Designing a minibinder for a helix-turn-helix protein from Bacilli

Target sequence: MTKRKKMSKNDRISQMGKQLSGLRNKERLTIEELAEKLDVSSRMIYNYENGYNVISIEVIVKMYERKVFKDRTLEELADIFIIQIYK

Starting binder: MKLTEKEAEKFVKELVADIEKNILKELLKNFEEGFSKNASEKEKKLVQIALRILIKSPLEEKGIKNPEAFELGFKVMKKYFIKLAKQ

A model of the two together, with the target as the first chain:
């Protein structure tokens, strides 16, 4: 269980992780399946979804290039995974 | 209404100053990767899209909605972020 201070400190990054989890579930992908599509470890997807790491621009570009989330544009992915943590 | 370069520089500095310090560091890391000569064309595009979103919404909140202002704000923001990333 994460400490209360850690969860409160990372609320914005955690919200990004929840958005990733929501998008993954909408596509009906397991964590392992998403990791395979993005060429990262399953541990890394777990870390992204739980707000332990900020999602790198390289991974965001792979989401777009490989159409992991279908018709989402670079603009939409930038808004979801870059801008919302800094608003 | 029209935005001058001096007004844009002041606006950008104030916008950046309002970003929480640890979050700003993460943002600059992502932008530094996208500004590097090793970045792919789509990584460069993603970062520039993110910068345009970052500046457009606060300008719109101030009632500044013309394309010339968005472009000037983007150029000033990009220059400032490159400067900050080198520090």
């Amino acid at each position: 269980m994460t400490k209360r201070k850690k969860m409160s400190k990372n609320d914005r990054i955690s919200q990004m992780g929840k958005q990733l989890s929501g998008l993954r579930n909408k596509e009906r992908l397991t964590i392992e399946e998403l990791a395979e599509k993005l060429d990262v470890s399953s541990r890394m997807i777990y870390n992204y979804e739980n707000g332990y790491n900020v999602i790198s621009i390289e991974v965001i570009v792979k989401m777009y290039e490989r159409k992991v989330f279908k018709d989402r544009t670079l603009e939409e992915l930038a808004d979801i995974f870059i801008i919302q943590i800094y608003k | 209404m029209k935005l001058t370069e001096k007004e844009a520089e002041k606006f950008v500095k104030e916008l950046v100053a309002d970003i929480e310090k640890n979050i700003l560091k993460e943002l600059l890391k992502n932008f530094e990767e996208g500004f590097s000569k090793n970045a792919s064309e789509k990584e460069k595009k993603l970062v520039q899209i993110a910068l345009r979103i970052l500046i457009k919404s606060p300008l719109e909140e101030k009632g500044i909605k013309n394309p010339e202002a968005f472009e000037l704000g983007f150029k000033v923001m990009k220059k400032y972020f490159i400067k900050l990333a080198k520090q």

The site is a largely helical, hydrophobic surface formed by target Ile57, Ile60, Val61, Leu74, Ala78, Ile82, Ile83 and Tyr86, with charged residues nearby. The 87-residue binder meets it mainly through helix 3, helped by helix 2 and the loop before it. All structures and effects here come from a model's assessment of the interface, not from measurement. Each variant is compared with the working design, the best one so far. Replacements are always in the binder.

1. What happens with Glu26 to Gln, Glu33 to Asn, Leu46 to Tyr and Ile49 to Met? Predicted affinity is much lower, and the starting binder stays. Leu46 normally nestles among target Ile57, Ile60, Val61, Leu74, Ala78 and Ile82, while Ile49 meets target Glu75. A bulky, polar-tipped tyrosine may fit that hydrophobic patch poorly, but the variant cannot be placed reliably, so its contacts are unknown.

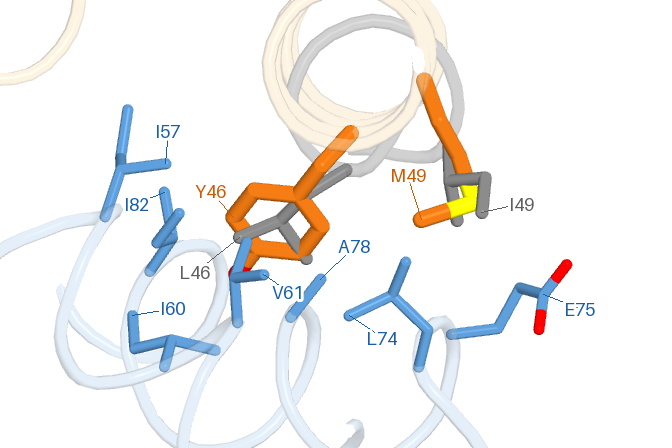
Leu46 to Tyr and Ile49 to Met near target Ile57, Val61, Glu75 and Ile82, with old side chains gray, new ones orange and target residues blue. The close-ups each come from a single predicted structure, whose polar contacts are dashed; only those that persist from model to model count as bonds in the text.

2. How do Ile23 to Met and Leu46 to Met fare? The pair is predicted to impair binding and is dropped. In the loop, Met23 keeps target Tyr86 and adds Ile13. Met46 loses target Ile82, suggesting that branched leucine fills the patch better than flexible methionine.

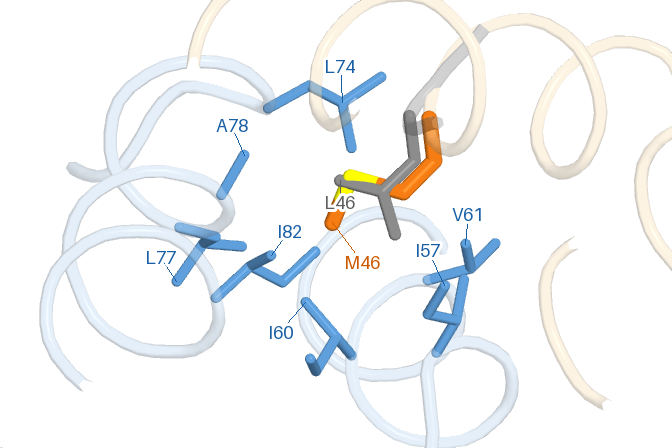
Leu46 to Met among target Ile57, Ile60, Val61, Ala78 and Ile82.

3. What about Ile23 to Ser, Glu32 to Lys, Glu33 to Lys and Ala50 to Leu? Predicted affinity is lower, so none is kept. Ser23 trades target Tyr86 for a backbone hydrogen bond to target Lys9, and binder Leu15, Asp18 and Leu24 reach Tyr86 instead. Residue 33 still touches target Ile57, and residue 32 has no lasting contact. Leu50 adds target Ala78 while binder Leu46 loses target Ile82, perhaps through crowding.

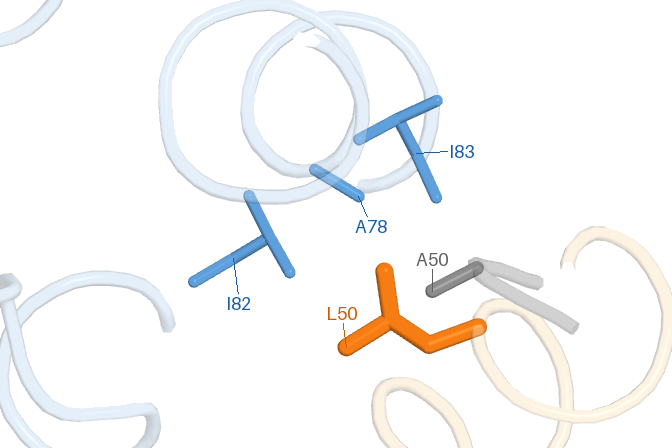
Ala50 to Leu beside target Ala78, Ile82 and Ile83.

4. What follows from Ile23 to Tyr with Glu43 to Arg? This variant is predicted to impair binding and is set aside. Ile23 rests against target Tyr86, and Glu43 lies on target Ile57 and Val61, close to the like charge of Glu58. Arginine should remove that repulsion, but no dependable complex emerges to explain the loss.

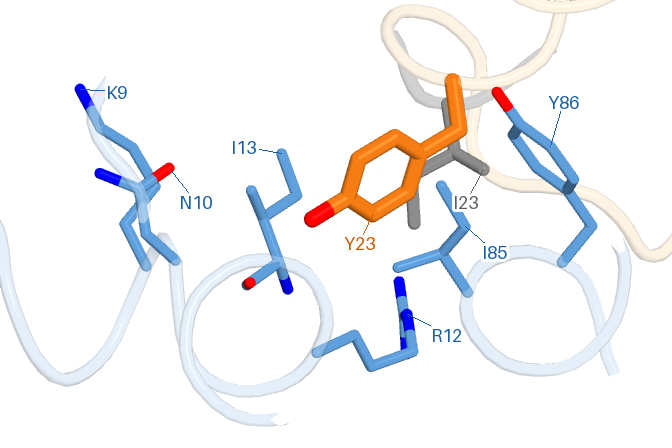
Ile23 to Tyr, overlaid on the earlier pose, near target Lys9, Ile13 and Tyr86.

5. And Glu43 to Arg with Ile53 to Tyr? Predicted affinity is far lower, leaving the working design unchanged. Ile53, in helix 3, ordinarily leans on target Ile83, where a rigid ring might be hard to accommodate. The new arrangement is uncertain, and the arginine could also be responsible.

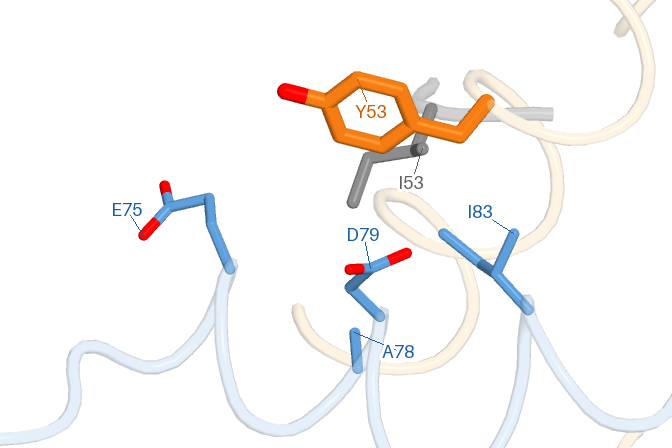
Ile53 to Tyr near target Glu75, Asp79 and Ile83.

6. What comes of Glu26 to Asn, Phe31 to Leu, Leu46 to Tyr and Leu54 to Met? Together they are predicted to impair binding severely and are discarded. Glu26 and Phe31 only graze the target, whereas Leu54 covers target Ile83 and Leu46 fills the central patch. The tyrosine is again a suspect, though the model settles on no clear binding arrangement.

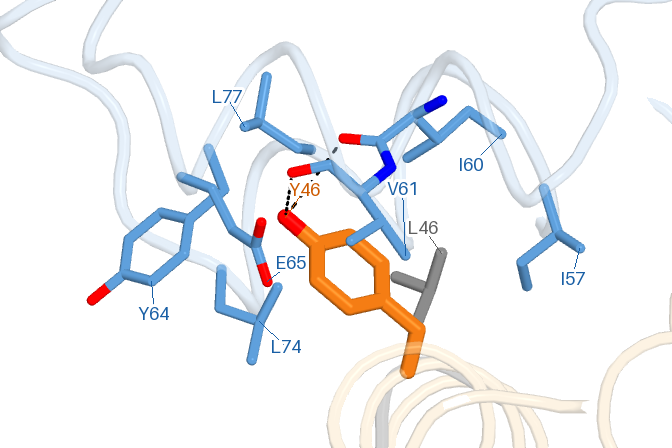
Leu46 to Tyr near target Ile57, Ile60, Val61 and Tyr64.

7. How does the binder respond to Ile23 to Asp, Gly34 to Tyr, Lys42 to Gln and Leu46 to Met? Predicted affinity is much lower, and nothing carries forward. Lys42 lies along target Val61, Tyr64 and Glu65, where its long chain and positive charge seem well suited. Gly34 skims target Ile57, possibly leaving little room for a ring. With no trustworthy complex, these remain guesses.

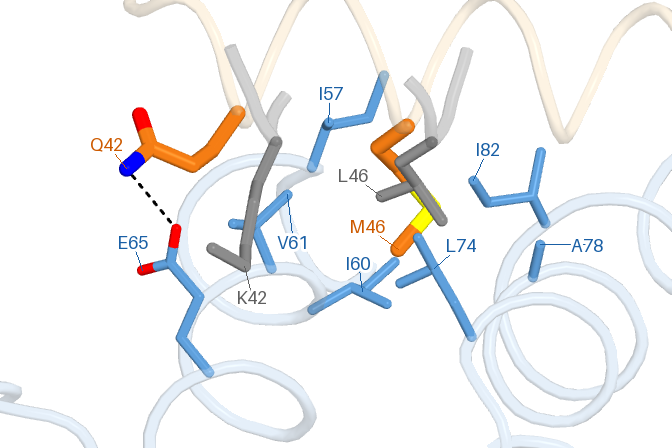
Leu46 to Met and Lys42 to Gln near target Ile57, Val61, Glu65 and Ile82.

8. What is the effect of Asn30 to Glu and Ala69 to Asn? They are predicted to impair binding greatly and are not retained. Asn30, in helix 2, sits against target Ile57, where a charge may be unwelcome. Ala69 has no regular target contact but could matter to the fold. The variant's position on the target is unresolved.

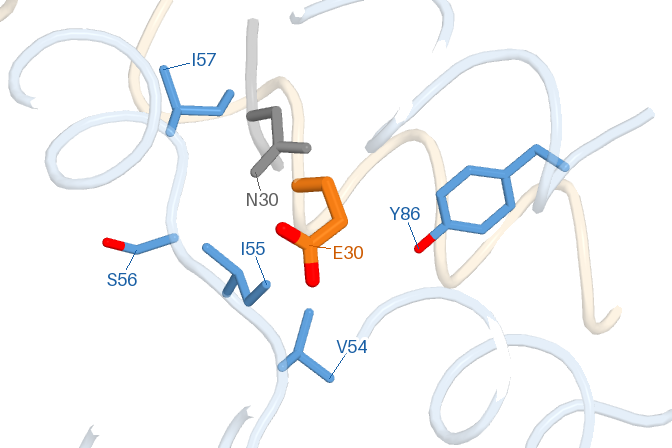
Asn30 to Glu beside target Ile55, Ser56 and Ile57.

9. Where do Ile19 to Asn and Leu54 to Pro lead? Predicted affinity is far lower, so the working design stands. Ile19 brushes target Tyr86, and Leu54 meets target Ile83. Both hydrophobic side chains are lost, and proline may also disrupt helix 3, although no reliable structure confirms this.

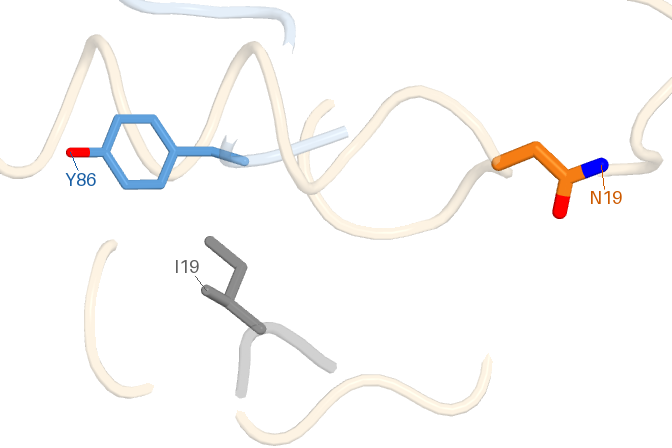
Ile19 to Asn, overlaid on the earlier pose, beside target Tyr86.

10. What of Ile19 to Leu, Glu26 to Asp, Lys45 to Leu and Leu46 to Phe? The set is predicted to impair binding and is left behind. Lys45 and Leu46 both normally touch target Leu74, and the new contacts cannot be established. Phenylalanine lacks tyrosine's hydroxyl, hinting that shape matters at position 46 as well as polarity.

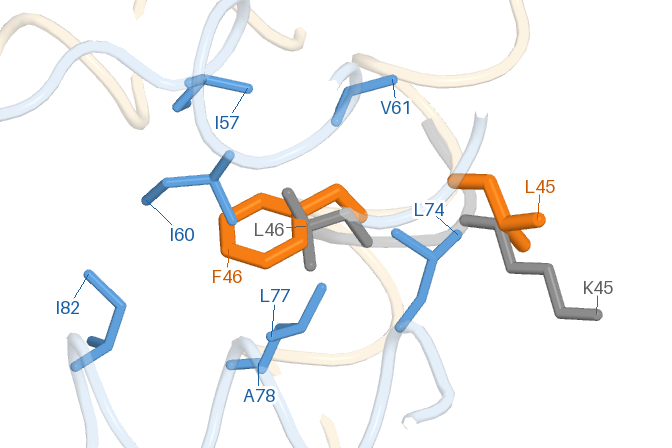
Leu46 to Phe and Lys45 to Leu near target Ile60, Leu74 and Ile82.

11. How do Asn22 to Gln and Glu33 to Lys perform? Predicted affinity is higher, and this becomes the working design. At the end of helix 1, the longer Gln22 reaches target Lys9, where asparagine had no lasting contact. Lys33 stays against target Ile57, and binder Leu46 loses target Leu74. Lys33 also appeared in the weaker-ranked variant 3, and neither replacement can be credited alone.

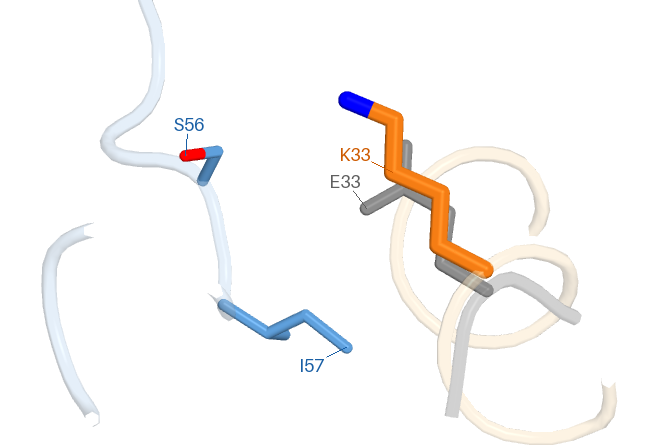
Glu33 to Lys beside target Ser56 and Ile57.

12. What happens with Glu26 to Phe and Ala50 to Ile? Binding is predicted to be strongly impaired, so both are dropped. Glu26 now rests on target Val54, and Ala50 on target Ile82. The new complex is uncertain, but together with the earlier leucine, this suggests little spare room at position 50.

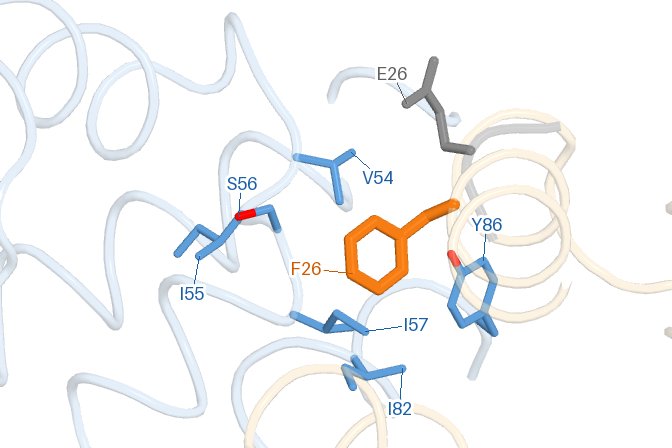
Glu26 to Phe, overlaid on the earlier pose, near target Val54, Ile57 and Tyr86.

13. What about Val12 to Ala, Ile23 to Ala, Glu43 to Tyr and Gln48 to Phe? Predicted affinity is much lower, and the working design remains. Ile23 had been touching target Lys9 and Tyr86, and Glu43 target Ile57, Glu58 and Val61. Val12 and Gln48 had no persistent contacts. Bulk at position 43 may hinder approach, but the model gives no firm placement.

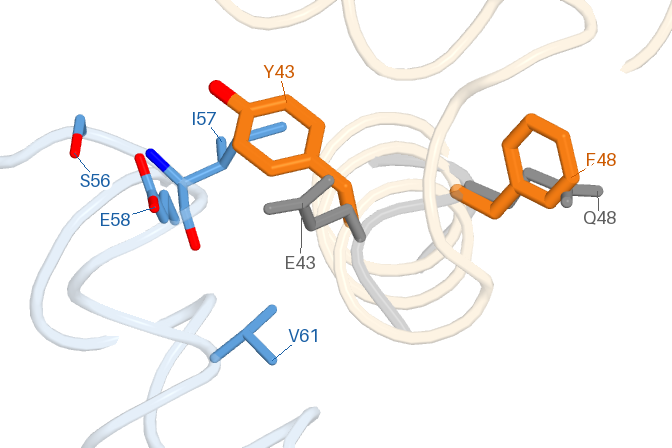
Glu43 to Tyr and Gln48 to Phe, overlaid on the earlier pose, near target Ile57, Glu58 and Val61.

14. How does Leu46 to Tyr fare alongside Gly73 to Ala? It is predicted to impair binding heavily, and neither replacement is kept. Gly73, in helix 4, makes no steady contact, and once more no credible complex appears. Every variant with Tyr46 loses badly despite different companions, which points to a poor fit between target Ile57 and Ile82.

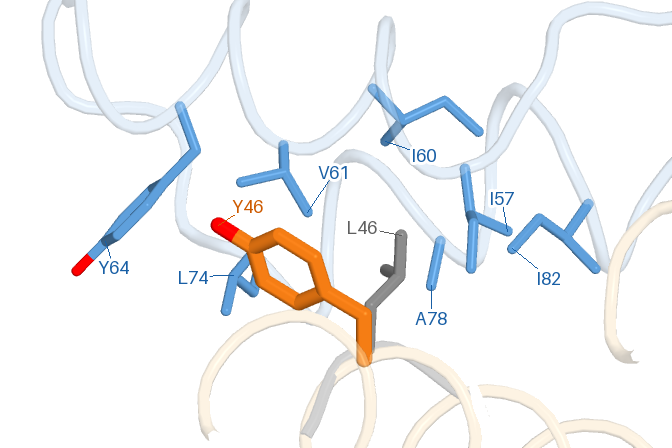
Leu46 to Tyr, overlaid on the earlier pose, among target Ile57, Val61, Leu74 and Ile82.

15. What results from Ile53 to Met and Glu61 to Asp? The pair is predicted to improve binding and joins the working design. Met53 keeps target Ile83 and extends to Asp79, so a slender, flexible chain may suit this edge of the patch. Residue 61 has no stable contact before or after, while binder Asn30 shifts from target Ile57 to Ser56.

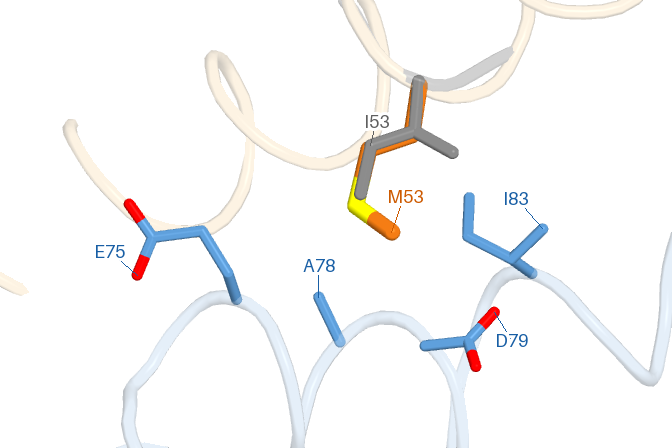
Ile53 to Met beside target Asp79 and Ile83.

16. What follows from Ile23 to Gly, Glu43 to Ala, Gln48 to Asp and Pro58 to Gly? Predicted affinity is higher, and all are kept. Gly23 exchanges contacts with target Lys9, Arg12 and Tyr86 for a backbone hydrogen bond to Lys9. Binder Leu15 and Asp18 gain target Tyr86 as Leu27 leaves it, while binder Gln22 and Glu26 lose target Lys9. Ser23 brought similar new contacts in a losing variant, so these alone do not explain the gain. Ala43 removes the like charge beside target Glu58, Gly58 may relieve a proline constraint in helix 3, and Asp48 stays clear of the target.

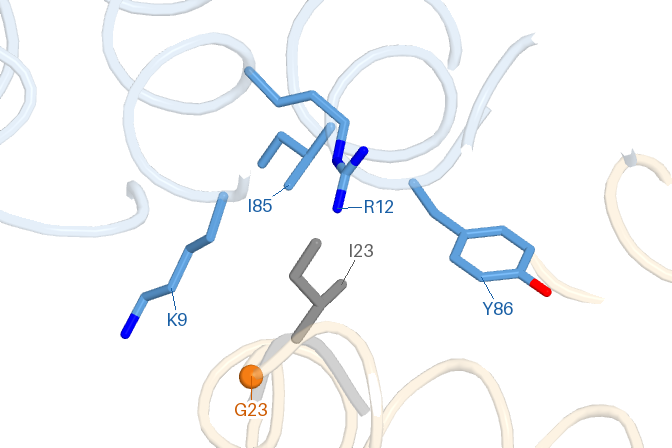
Ile23 to Gly near target Lys9, Arg12 and Tyr86.

The best design combines variants 11, 15 and 16. It has a confidently modelled interface and much higher predicted affinity than the starting binder.

Final binder: MKLTEKEAEKFVKELVADIEKQGLKELLKNFEKGFSKNASEKAKKLVDIALRMLIKSGLEDKGIKNPEAFELGFKVMKKYFIKLAKQ

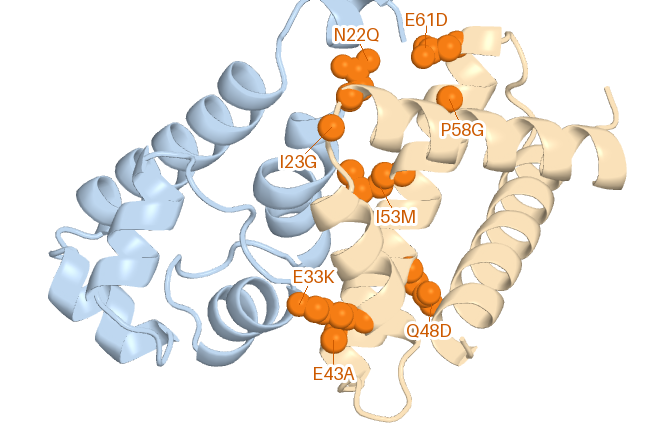
The whole final complex, with the target pale blue, the binder pale orange and side chains that differ from the start as orange spheres.

What does this target want? The predictions favor a hydrophobic face on binder helix 3: leucine at 46 in the central patch, small alanine at 50 against target Ile82, and methionine at 53 and leucine at 54 over target Ile83. Binder Lys42 and Lys45 flank this face, and Lys33 and Val47 cover target Ile57.

Around that core, the favored design has glycine at 23 and a small, neutral residue at 43. Binder Leu15, Ile19 and Leu24 gather around target Tyr86, to which Asp18 forms a hydrogen bond. Binder Gln22 bonds to target Arg12, and Asn30 to the backbone of target Ile55. Binder Ser57 and Asp61 hold target Lys87 through a hydrogen bond and a salt bridge.

The predictions disfavor aromatic residues or methionine at 46, larger side chains at 50, arginine or tyrosine at 43, and proline at 54. Because every variant combines replacements, these preferences are inferences, with the warning against Tyr46 the best supported.